# Mutating an antibody Fv against RNA pseudouridylate synthase

The target is RNA pseudouridylate synthase from *Gracilibacillus halophilus*: MLIAKHRLSHSILFQDQQVGRIHRSYFACISGHMAQTQGTIDEPIGRKPGSIIERQVHVDGKCAVTDYHVIKQEEKYSFVEVKLRTGRTHQIRVHFAYIGHPLLGDDLYGDDQTLMNRHALHCYDLSFVHPLTGEEMTFSQPLPADMRKFL

The starting Fv, with heavy (HC) and light (LC) chains each numbered sequentially: VH: QVQLVQSGAEVKKPGASVKLSCKASGFTGSIIIDSWVRQAPGQGLEWMGEIITKFGVPNYAQKFQGRVTITADTSTSTAYMELSSLRSEDTAVYYCARQYIPKFSSGGYSPSEYLFSWGQGTLVTVSS VL: DIQMTQSPSSLSASVGDKVTITCHASQGIGDFLAWYQQKPGKAPKPLIYAASKLQSGVPSRFSGGGSGADYTLTISSLQPEDFATYYCQQFFSSPYTFGQGTKVEIK

A model of the two together, with the target as the first chain:
């Protein structure tokens, strides 16, 4: 279980474009408060000029769509469940920063590392349809300890 | 159909503790938040705290910090609330409430209903 | 803590009347508002979530509105079973506080 958790977390952050039928659900800790209990961020994402690693919302970017449900809101942060309809590099991090709620601990798109020293994102559910059998495959993993403290 | 059944009424003396239970049935899982709300006779509703049962980390209203303990046992689908150092002003009906965070639709974003269920309430009377 | 203030504290109305209850939050709370109906001796019953969305099984004569810090619950045509106390609750930031309640009585 621990080995599968770490492998799945790393592989999902690595590359989204290789398997177009993978569905991913995440927990994220974001700064501040959302105004709506649930919603969709539908903004194209492309490269940031002058950076080899950063991404940005840009009209000429590729389609990127992120759905969210607010689980709870504390004084300075919110805990959200996130589902990706698309898989663009840094999509969750870019989209939440764009709407003014960067992930806690995000060193690229945010600046608040007082509560966490890494971006507060965890893939908890991964599903896809087996290409040969048609069987739905589902993998789930528990929330890591450094994110559990925000609950 | 979700049903929450609470433990029975309690009579306590000042300074004692009470531990109430709330058992869920007919439930199928997503993210679940169990909360406790009390209502003194003739008064309004007062939020005491909550726990996200999957993660086991409670959150308490400051007024009750240090006196309240909220726990959950996922194997029995039961939430608990313990209130210590009871006083006469703690006489109230105590409700458990369960909130279900909606699942995402498979075909894209579709608004989902946040489902709420409340227990029948448990009267706790604190008297000398 | 976010204070929730309901108005009026009580009202008397006849069957068929339109009833409007307001809830004022001490700060903006977005759509993080729920409405409940409570009859004597019973647990609260959810009516509205996300400020304006009707819970399943709740009659369509109930509606919610408002934004920012000011919200309303409207009963378009009061029925005999609607005599109860109504509460708002914010879910914007813990502690998740309730309004003090509005009692709706038959005239």
């Amino acid at each position: 279980m621990l080995i599968a958790k770490h492998r799945l977390s790393h592989s999902i952050l690595f590359q989204d474009q290789q398997v177009g039928r993978i569905h991913r659900s995440y927990f994220a800790c974001i700064s501040g408060h959302m105004a709506q209990t649930q919603g969709t961020i539908d903004e194209p994402i492309g490269r940031k000029p002058g950076s080899i690693i950063e991404r940005q919302v840009h009209v000429d970017g590729k389609c990127a769509v992120t759905d969210y449900h607010v689980i709870k809101q504390e004084e300075k942060y919110s805990f959200v469940e996130v589902k990706l309809r698309t898989g663009r590099t840094h999509q969750i991090r870019v989209h939440f920063a764009y709407i003014g709620h960067p992930l806690l601990g995000d060193d690229l798109y945010g600046d608040d590392q007082t509560l966490m020293n890494r971006h507060a994102l965890h893939c908890y559910d991964l599903s896809f349809v087996h290409p040969l059998t048609g069987e739905e495959m589902t993998f789930s993993q528990p929330l890591p300890a450094d994110m559990r403290k925000f609950l | 159909q979700v049903q929450l059944v609470q433990s029975g009424a309690e009579v306590k003396k000042p300074g004692a503790s009470v531990k109430l239970s709330c058992k869920a049935s007919g439930f199928t899982g997503s993210i679940i938040i169990d909360s406790w709300v009390r209502q003194a006779p003739g008064q309004g509703l007062e939020w005491m705290g909550e726990i996200i049962t999957k993660f086991g980390v409670p959150n308490y209203a400051q007024k009750f910090q240090g006196r309240v303990t909220i726990t959950a046992d996922t194997s029995t689908s039961t939430a608990y609330m313990e209130l210590s150092s009871l006083r006469s002003e703690d006489t109230a009906v105590y409700y458990c409430a369960r909130q279900y965070i909606p699942k995402f639709s498979s075909g894209g974003y579709s608004p989902s209903e946040y489902l709420f269920s409340w227990g029948q309430g448990t009267l706790v009377t604190v008297s000398s | 803590d976010i204070q929730m203030t309901q108005s009026p504290s009580s009202l008397s109305a006849s069957v068929g009347d339109k009833v409007t209850i307001t809830c004022h939050a001490s700060q903006g709370i977005g759509d993080f508002l729920a409405w409940y109906q409570q009859k004597p001796g019973k647990a609260p019953k959810p009516l509205i979530y996300a400020a304006s969305k009707l819970q399943s099984g709740v009659p369509s004569r109930f509606s919610g509105g408002g934004s920012g810090a000011d919200y309303t619950l409207t009963i378009s045509s009061l029925q005999p079973e609607d005599f109860a106390t109504y509460y708002c609750q914010q879910f914007f930031s813990s502690p998740y506080t309730f309004g003090q309640g509005t009692k709706v009585e038959i005239k």

Every structure and outcome here is computed, and none has been measured.

## The heavy and light chain loops

Q: HC Phe55 rests against target Phe27, Leu143 and Leu151, while the backbone of HC Pro102 hydrogen-bonds to target His69. What do Phe55Lys and Pro102Arg do together?

A: The pair badly underperforms the starting design, our first reference, in silico. No reliable pose emerges. A charge on that hydrophobic patch is probably costly, though losing proline's rigidity could also matter.

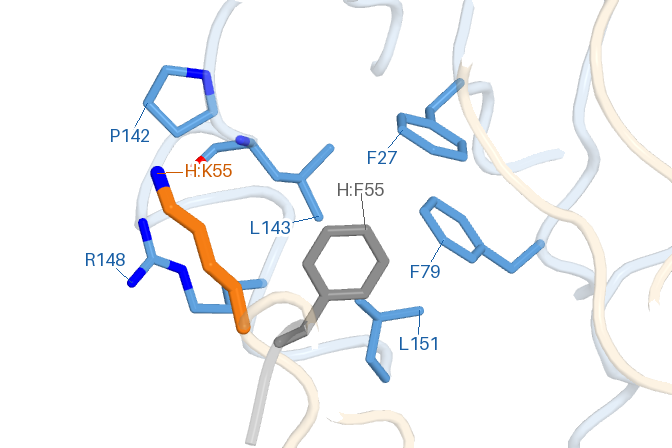
HC Phe55Lys, overlaid on the earlier pose near target Phe27, Leu143 and Leu151, with the old side chain gray, the new one orange and target residues blue. Only one of the repeated predictions is pictured each time, with dashes for its possible hydrogen bonds; only those that persist from model to model count as bonds in the text.

Q: HC Phe104 lies across target Asp67 to His69 and Glu81 to Lys83, and HC Tyr109 touches target Asp67. How do Phe104Tyr and Tyr109Trp fare?

A: They roughly match the reference and are not kept. The Fv docks differently, with HC Tyr104 pairing backbones with target Thr40 and Asp42, and HC Trp109 hydrogen-bonding to target Gln36. The tie therefore says little about whether the original site accepts these rings.

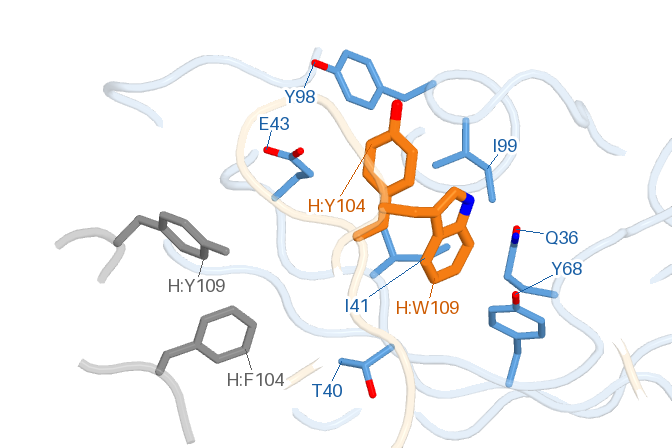
HC Phe104Tyr and Tyr109Trp near target Gln36, Thr40 and Tyr68, with the old binder overlaid on the new pose.

Q: LC Phe32 covers target Ala35 to Thr37, Val70 and Gln73, and LC Phe92 meets target His33. What about Phe32Gly with Phe92Tyr?

A: This variant underperforms by a wide margin in silico and has no trustworthy pose. Deleting a well-packed ring seems more disruptive than adding a hydroxyl, but the trial cannot separate them.

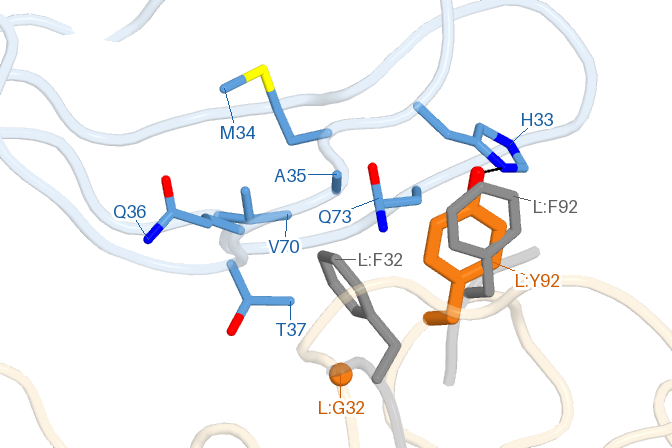
LC Phe32Gly and Phe92Tyr with target His33 to Thr37, Val70 and Gln73.

Q: HC Phe104 spans the target strands around His69 and Glu81, and the backbone of HC Ser112 bonds to target Gln38. What follows from Phe104Asn plus Ser112Leu?

A: The model finds that they heavily underperform, and it cannot place the Fv with confidence. Asparagine probably covers too little of the ring's footprint, and leucine may crowd its loop.

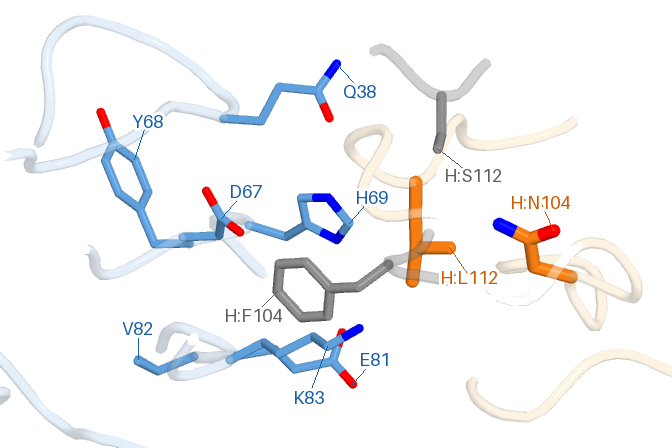
HC Phe104Asn and Ser112Leu, overlaid on the earlier pose near target Gln38, His69 and Glu81.

## Around the target's His69 and Ile71

Q: HC Ile101 touches target His69, and HC Tyr109 touches target Asp67. How do Ile101Phe and Tyr109Ile compare?

A: The pair outperforms in silico and becomes the reference. HC Phe101 reaches target Ile71 as well as His69, while HC Ile109 settles against target Gln38 and His69. Broader packing may explain the gain, though neither mutation can be credited alone.

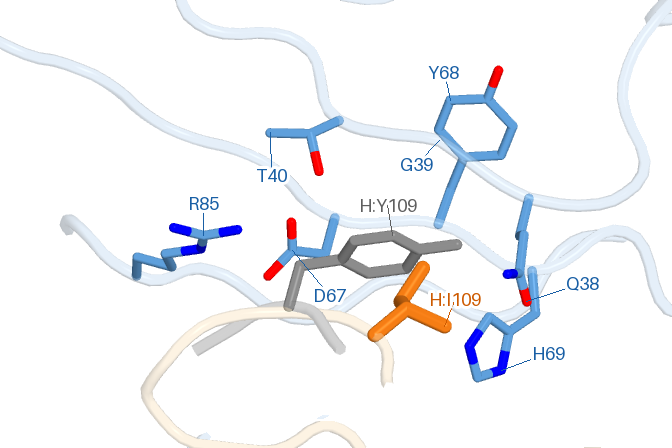
HC Tyr109Ile with target Gln38, Asp67 and His69.

Q: HC Ile33 only grazes target Ile71. What does Ile33Lys do?

A: It outperforms the reference computationally and is carried forward. The lysine lies along target Ile71 and hydrogen-bonds to its backbone, so a long chain with a donor at its tip seems to suit this strand. Elsewhere, HC Lys54 gains target Tyr124 and HC Ile52 loosens from target Leu151.

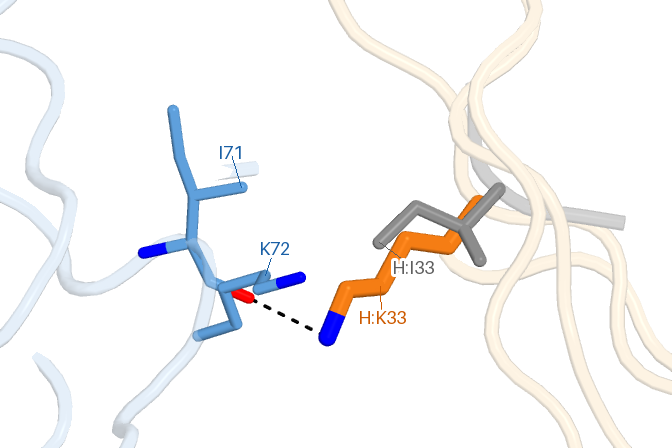
HC Ile33Lys beside target Ile71 and Lys72.

## The flanks of the interface

Q: HC Lys54 leans on target Phe27 and Tyr124. What happens with Lys54Asp?

A: In silico, it underperforms severely. The aspartate forms a salt bridge with target Arg148, but in a different pose. A short, negative side chain is probably a poor partner for the two aromatic rings.

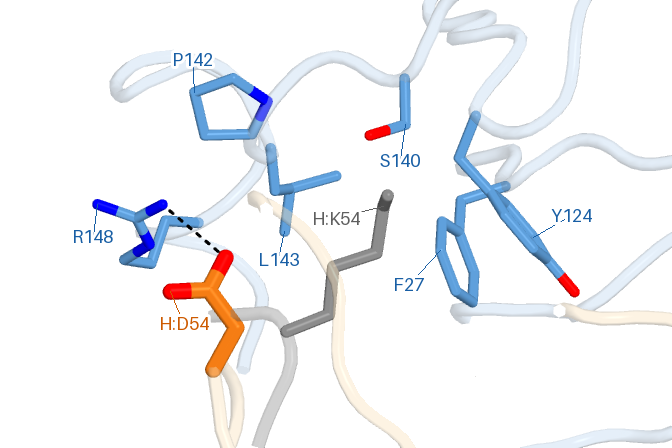
HC Lys54Asp with target Phe27, Tyr124 and Arg148.

Q: HC Phe104 sits over target His69 and its neighbors, and LC Phe32 over target Met34 to Thr37, Val70 and Gln73. How does Phe104Tyr fare with Phe32Leu?

A: The combination greatly underperforms in the predictions, with no dependable pose. Leucine may lack the flat surface LC position 32 needs. However, HC Tyr104 previously appeared only in a different pose, so it remains a suspect too.

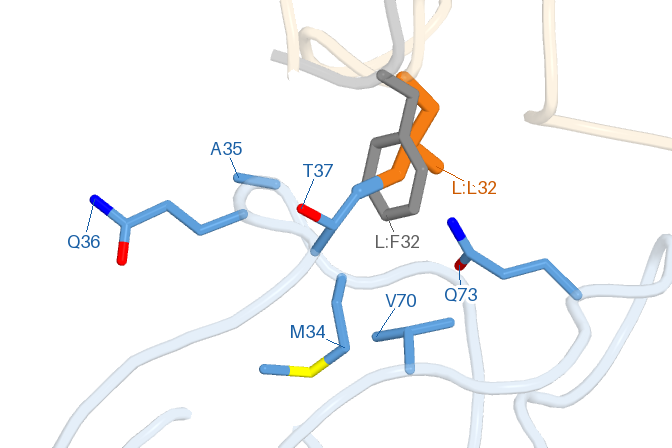
LC Phe32Leu with target Met34 to Thr37, Val70 and Gln73.

Q: HC Ser112 now has no consistent target contact, and LC Ser93 brushes target Gln73. What about Ser112Val with Ser93Thr?

A: They markedly underperform in silico. HC Val112 meets target Val70 and Ile71, and LC Thr93 bonds to target Glu74, but the pose shifts. HC Lys33 loses its packing on target Ile71 and LC Asp31 its backbone bond to target Ala35, suggesting that the added bulk displaces more valuable contacts.

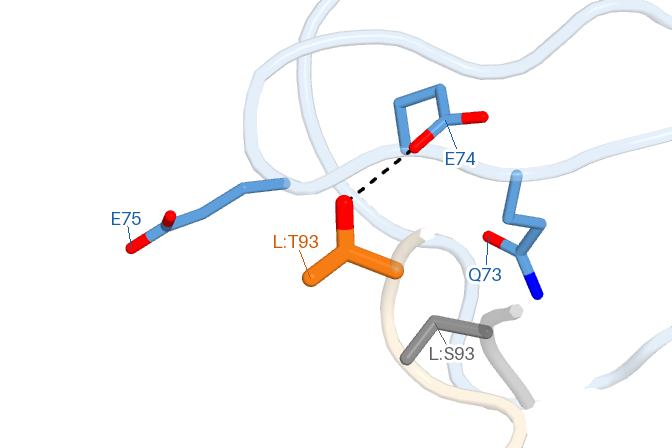
LC Ser93Thr beside target Gln73, Glu74 and Glu75.

Q: LC Asp31 pairs backbones with target Ala35, touches Gln36 and hydrogen-bonds to Thr37. What is the effect of Asp31Gly?

A: Glycine underperforms dramatically in the model. It makes no lasting contact, LC Phe32 leaves target Ala35, and HC Lys33 stops packing against target Ile71. Despite new bonds elsewhere, the result suggests that the aspartate anchors the light chain.

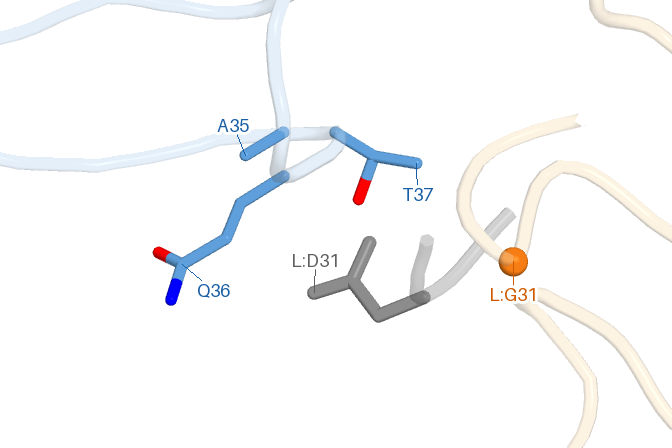
LC Asp31Gly next to target Ala35, Gln36 and Thr37.

Q: HC Ile52 lightly touches target Ile71, Lys72 and Leu151. How does Ile52Gly do?

A: The computed result is that it underperforms sharply. The glycine has no stable contact, HC Lys33 loses its packing on target Ile71, and HC Phe55 loses a backbone bond to target Arg148. The isoleucine may brace its neighbors despite touching little itself.

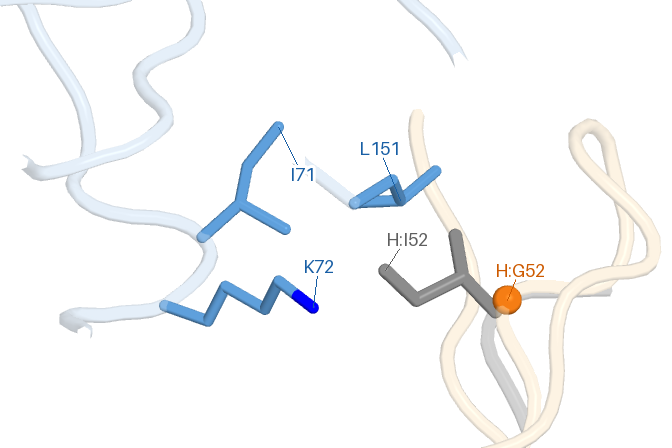
HC Ile52Gly with target Ile71, Lys72 and Leu151.

## The CDR-H3 tip and the aromatic patch

Q: HC Ser105 skims target Asp67, and HC Gly107 skims target Arg85. What comes of Ser105Leu with Gly107Ser?

A: The variant is about level with the reference, which stays. The leucine still hardly reaches target Asp67, and the serine adds a backbone bond to target Arg85. This edge is probably too exposed for one bond to matter much.

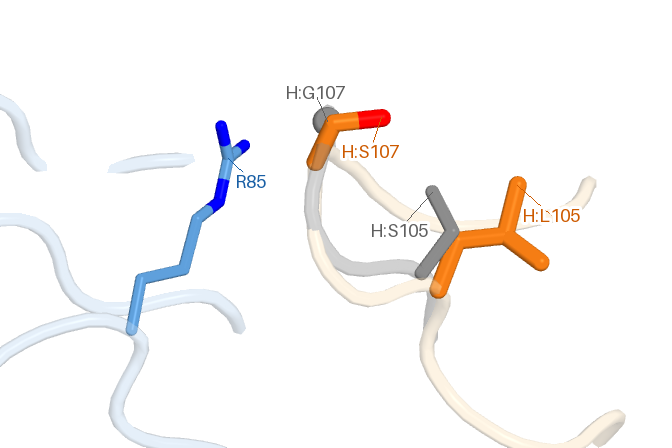
HC Ser105Leu and Gly107Ser near target Arg85.

Q: HC Ser105 and Gly108 both graze target Asp67, and the glycine also grazes target Arg85. What about Ser105Gly with Gly108Arg?

A: These mutations underperform in silico. Both residues now lie near target His23, with HC Gly105 bonding to it through the backbone, and HC Lys33 loses its packing on target Ile71. Moving the glycine may reshape the loop.

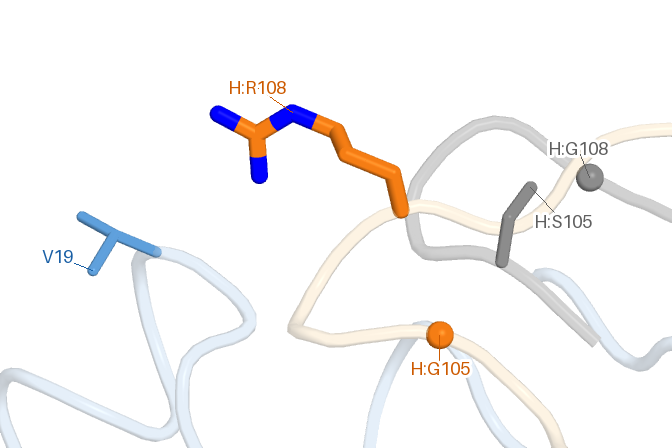
HC Ser105Gly and Gly108Arg with target Val19, the old binder overlaid on the new pose.

Q: HC Lys54 contacts target Phe27 and Tyr124. How does Lys54Leu compare?

A: It performs much like the reference and is not adopted. Leucine keeps target Phe27 but not Tyr124, and a few contacts are traded elsewhere. Together with the aspartate result, this suggests that a hydrocarbon stretch matters more here than positive charge.

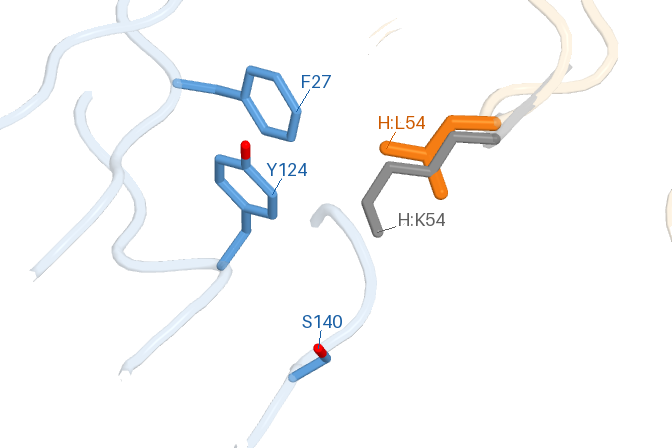
HC Lys54Leu with target Phe27, Tyr124 and Ser140.

Q: HC Ser106 makes only glancing contact with target Arg85. What does Ser106Gly do?

A: The prediction is essentially unchanged, so the reference stands. Glycine makes no regular contact, and the serine was probably contributing little.

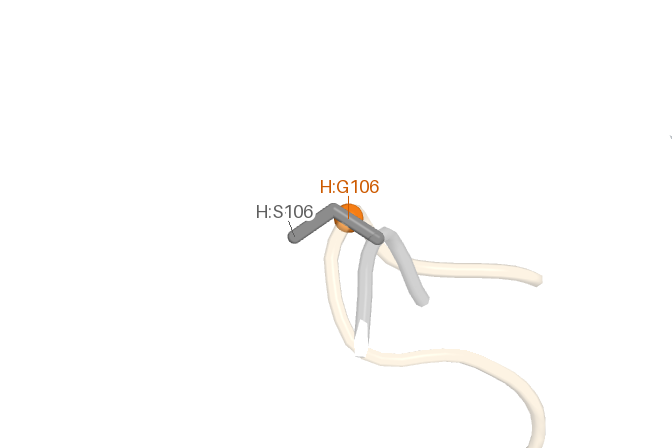
HC Ser106Gly, with no target residue close enough to draw.

Q: HC Phe55 nestles among target Phe27, Phe79, Leu143 and Leu151, and LC Asp31 holds target Ala35 to Thr37. What do Phe55His and Asp31Phe bring?

A: Together they strongly underperform in silico. HC His55 loses target Phe79 and the backbone bond to Arg148, while LC Phe31 keeps the bond to target Ala35 but loses Thr37. HC Lys33 again stops packing on target Ile71. Histidine may be too polar, and phenylalanine's ring cannot replace aspartate's hydrogen bonds.

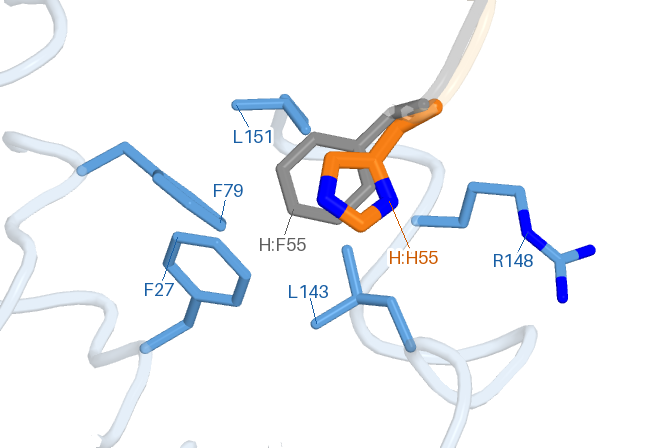
HC Phe55His with target Phe27, Phe79, Leu143, Arg148 and Leu151.

## The whole interface

The best design carries HC Ile33Lys, Ile101Phe and Tyr109Ile. It far outperforms the start in silico, with a moderately confident predicted interface.

Its sequence is: VH: QVQLVQSGAEVKKPGASVKLSCKASGFTGSIIKDSWVRQAPGQGLEWMGEIITKFGVPNYAQKFQGRVTITADTSTSTAYMELSSLRSEDTAVYYCARQYFPKFSSGGISPSEYLFSWGQGTLVTVSS VL: DIQMTQSPSSLSASVGDKVTITCHASQGIGDFLAWYQQKPGKAPKPLIYAASKLQSGVPSRFSGGGSGADYTLTISSLQPEDFATYYCQQFFSSPYTFGQGTKVEIK

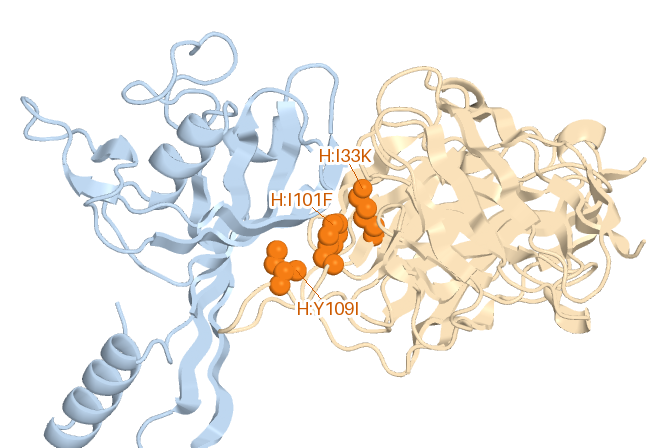
The final complex, with the target pale blue, the binder pale orange and the side chains that differ from the start as orange spheres.

Along the target strand from Asp67 to Ile71, the predictions favor a long hydrogen-bond donor at HC Lys33 and hydrophobic cover from HC Phe101, Phe104 and Ile109. On the target's Phe27 patch, they favor a nonpolar ring at HC Phe55, a hydrocarbon-rich lysine or leucine at HC 54, and HC Ile52 as likely support. The target loop from Met34 to Thr37 appears to want LC Asp31 for hydrogen bonding and LC Phe32 for packing. Evidence for the individual phenylalanines comes only from paired mutations.

HC 105 to 107 look tolerant of some substitutions. The predictions argue against glycine at LC 31 or HC 52, aspartate at HC 54 and, less certainly, polar residues at HC 55, bulk at HC 112 or arginine at HC 108. New contacts did not pay off in any variant that lost the packing of HC Lys33 against target Ile71.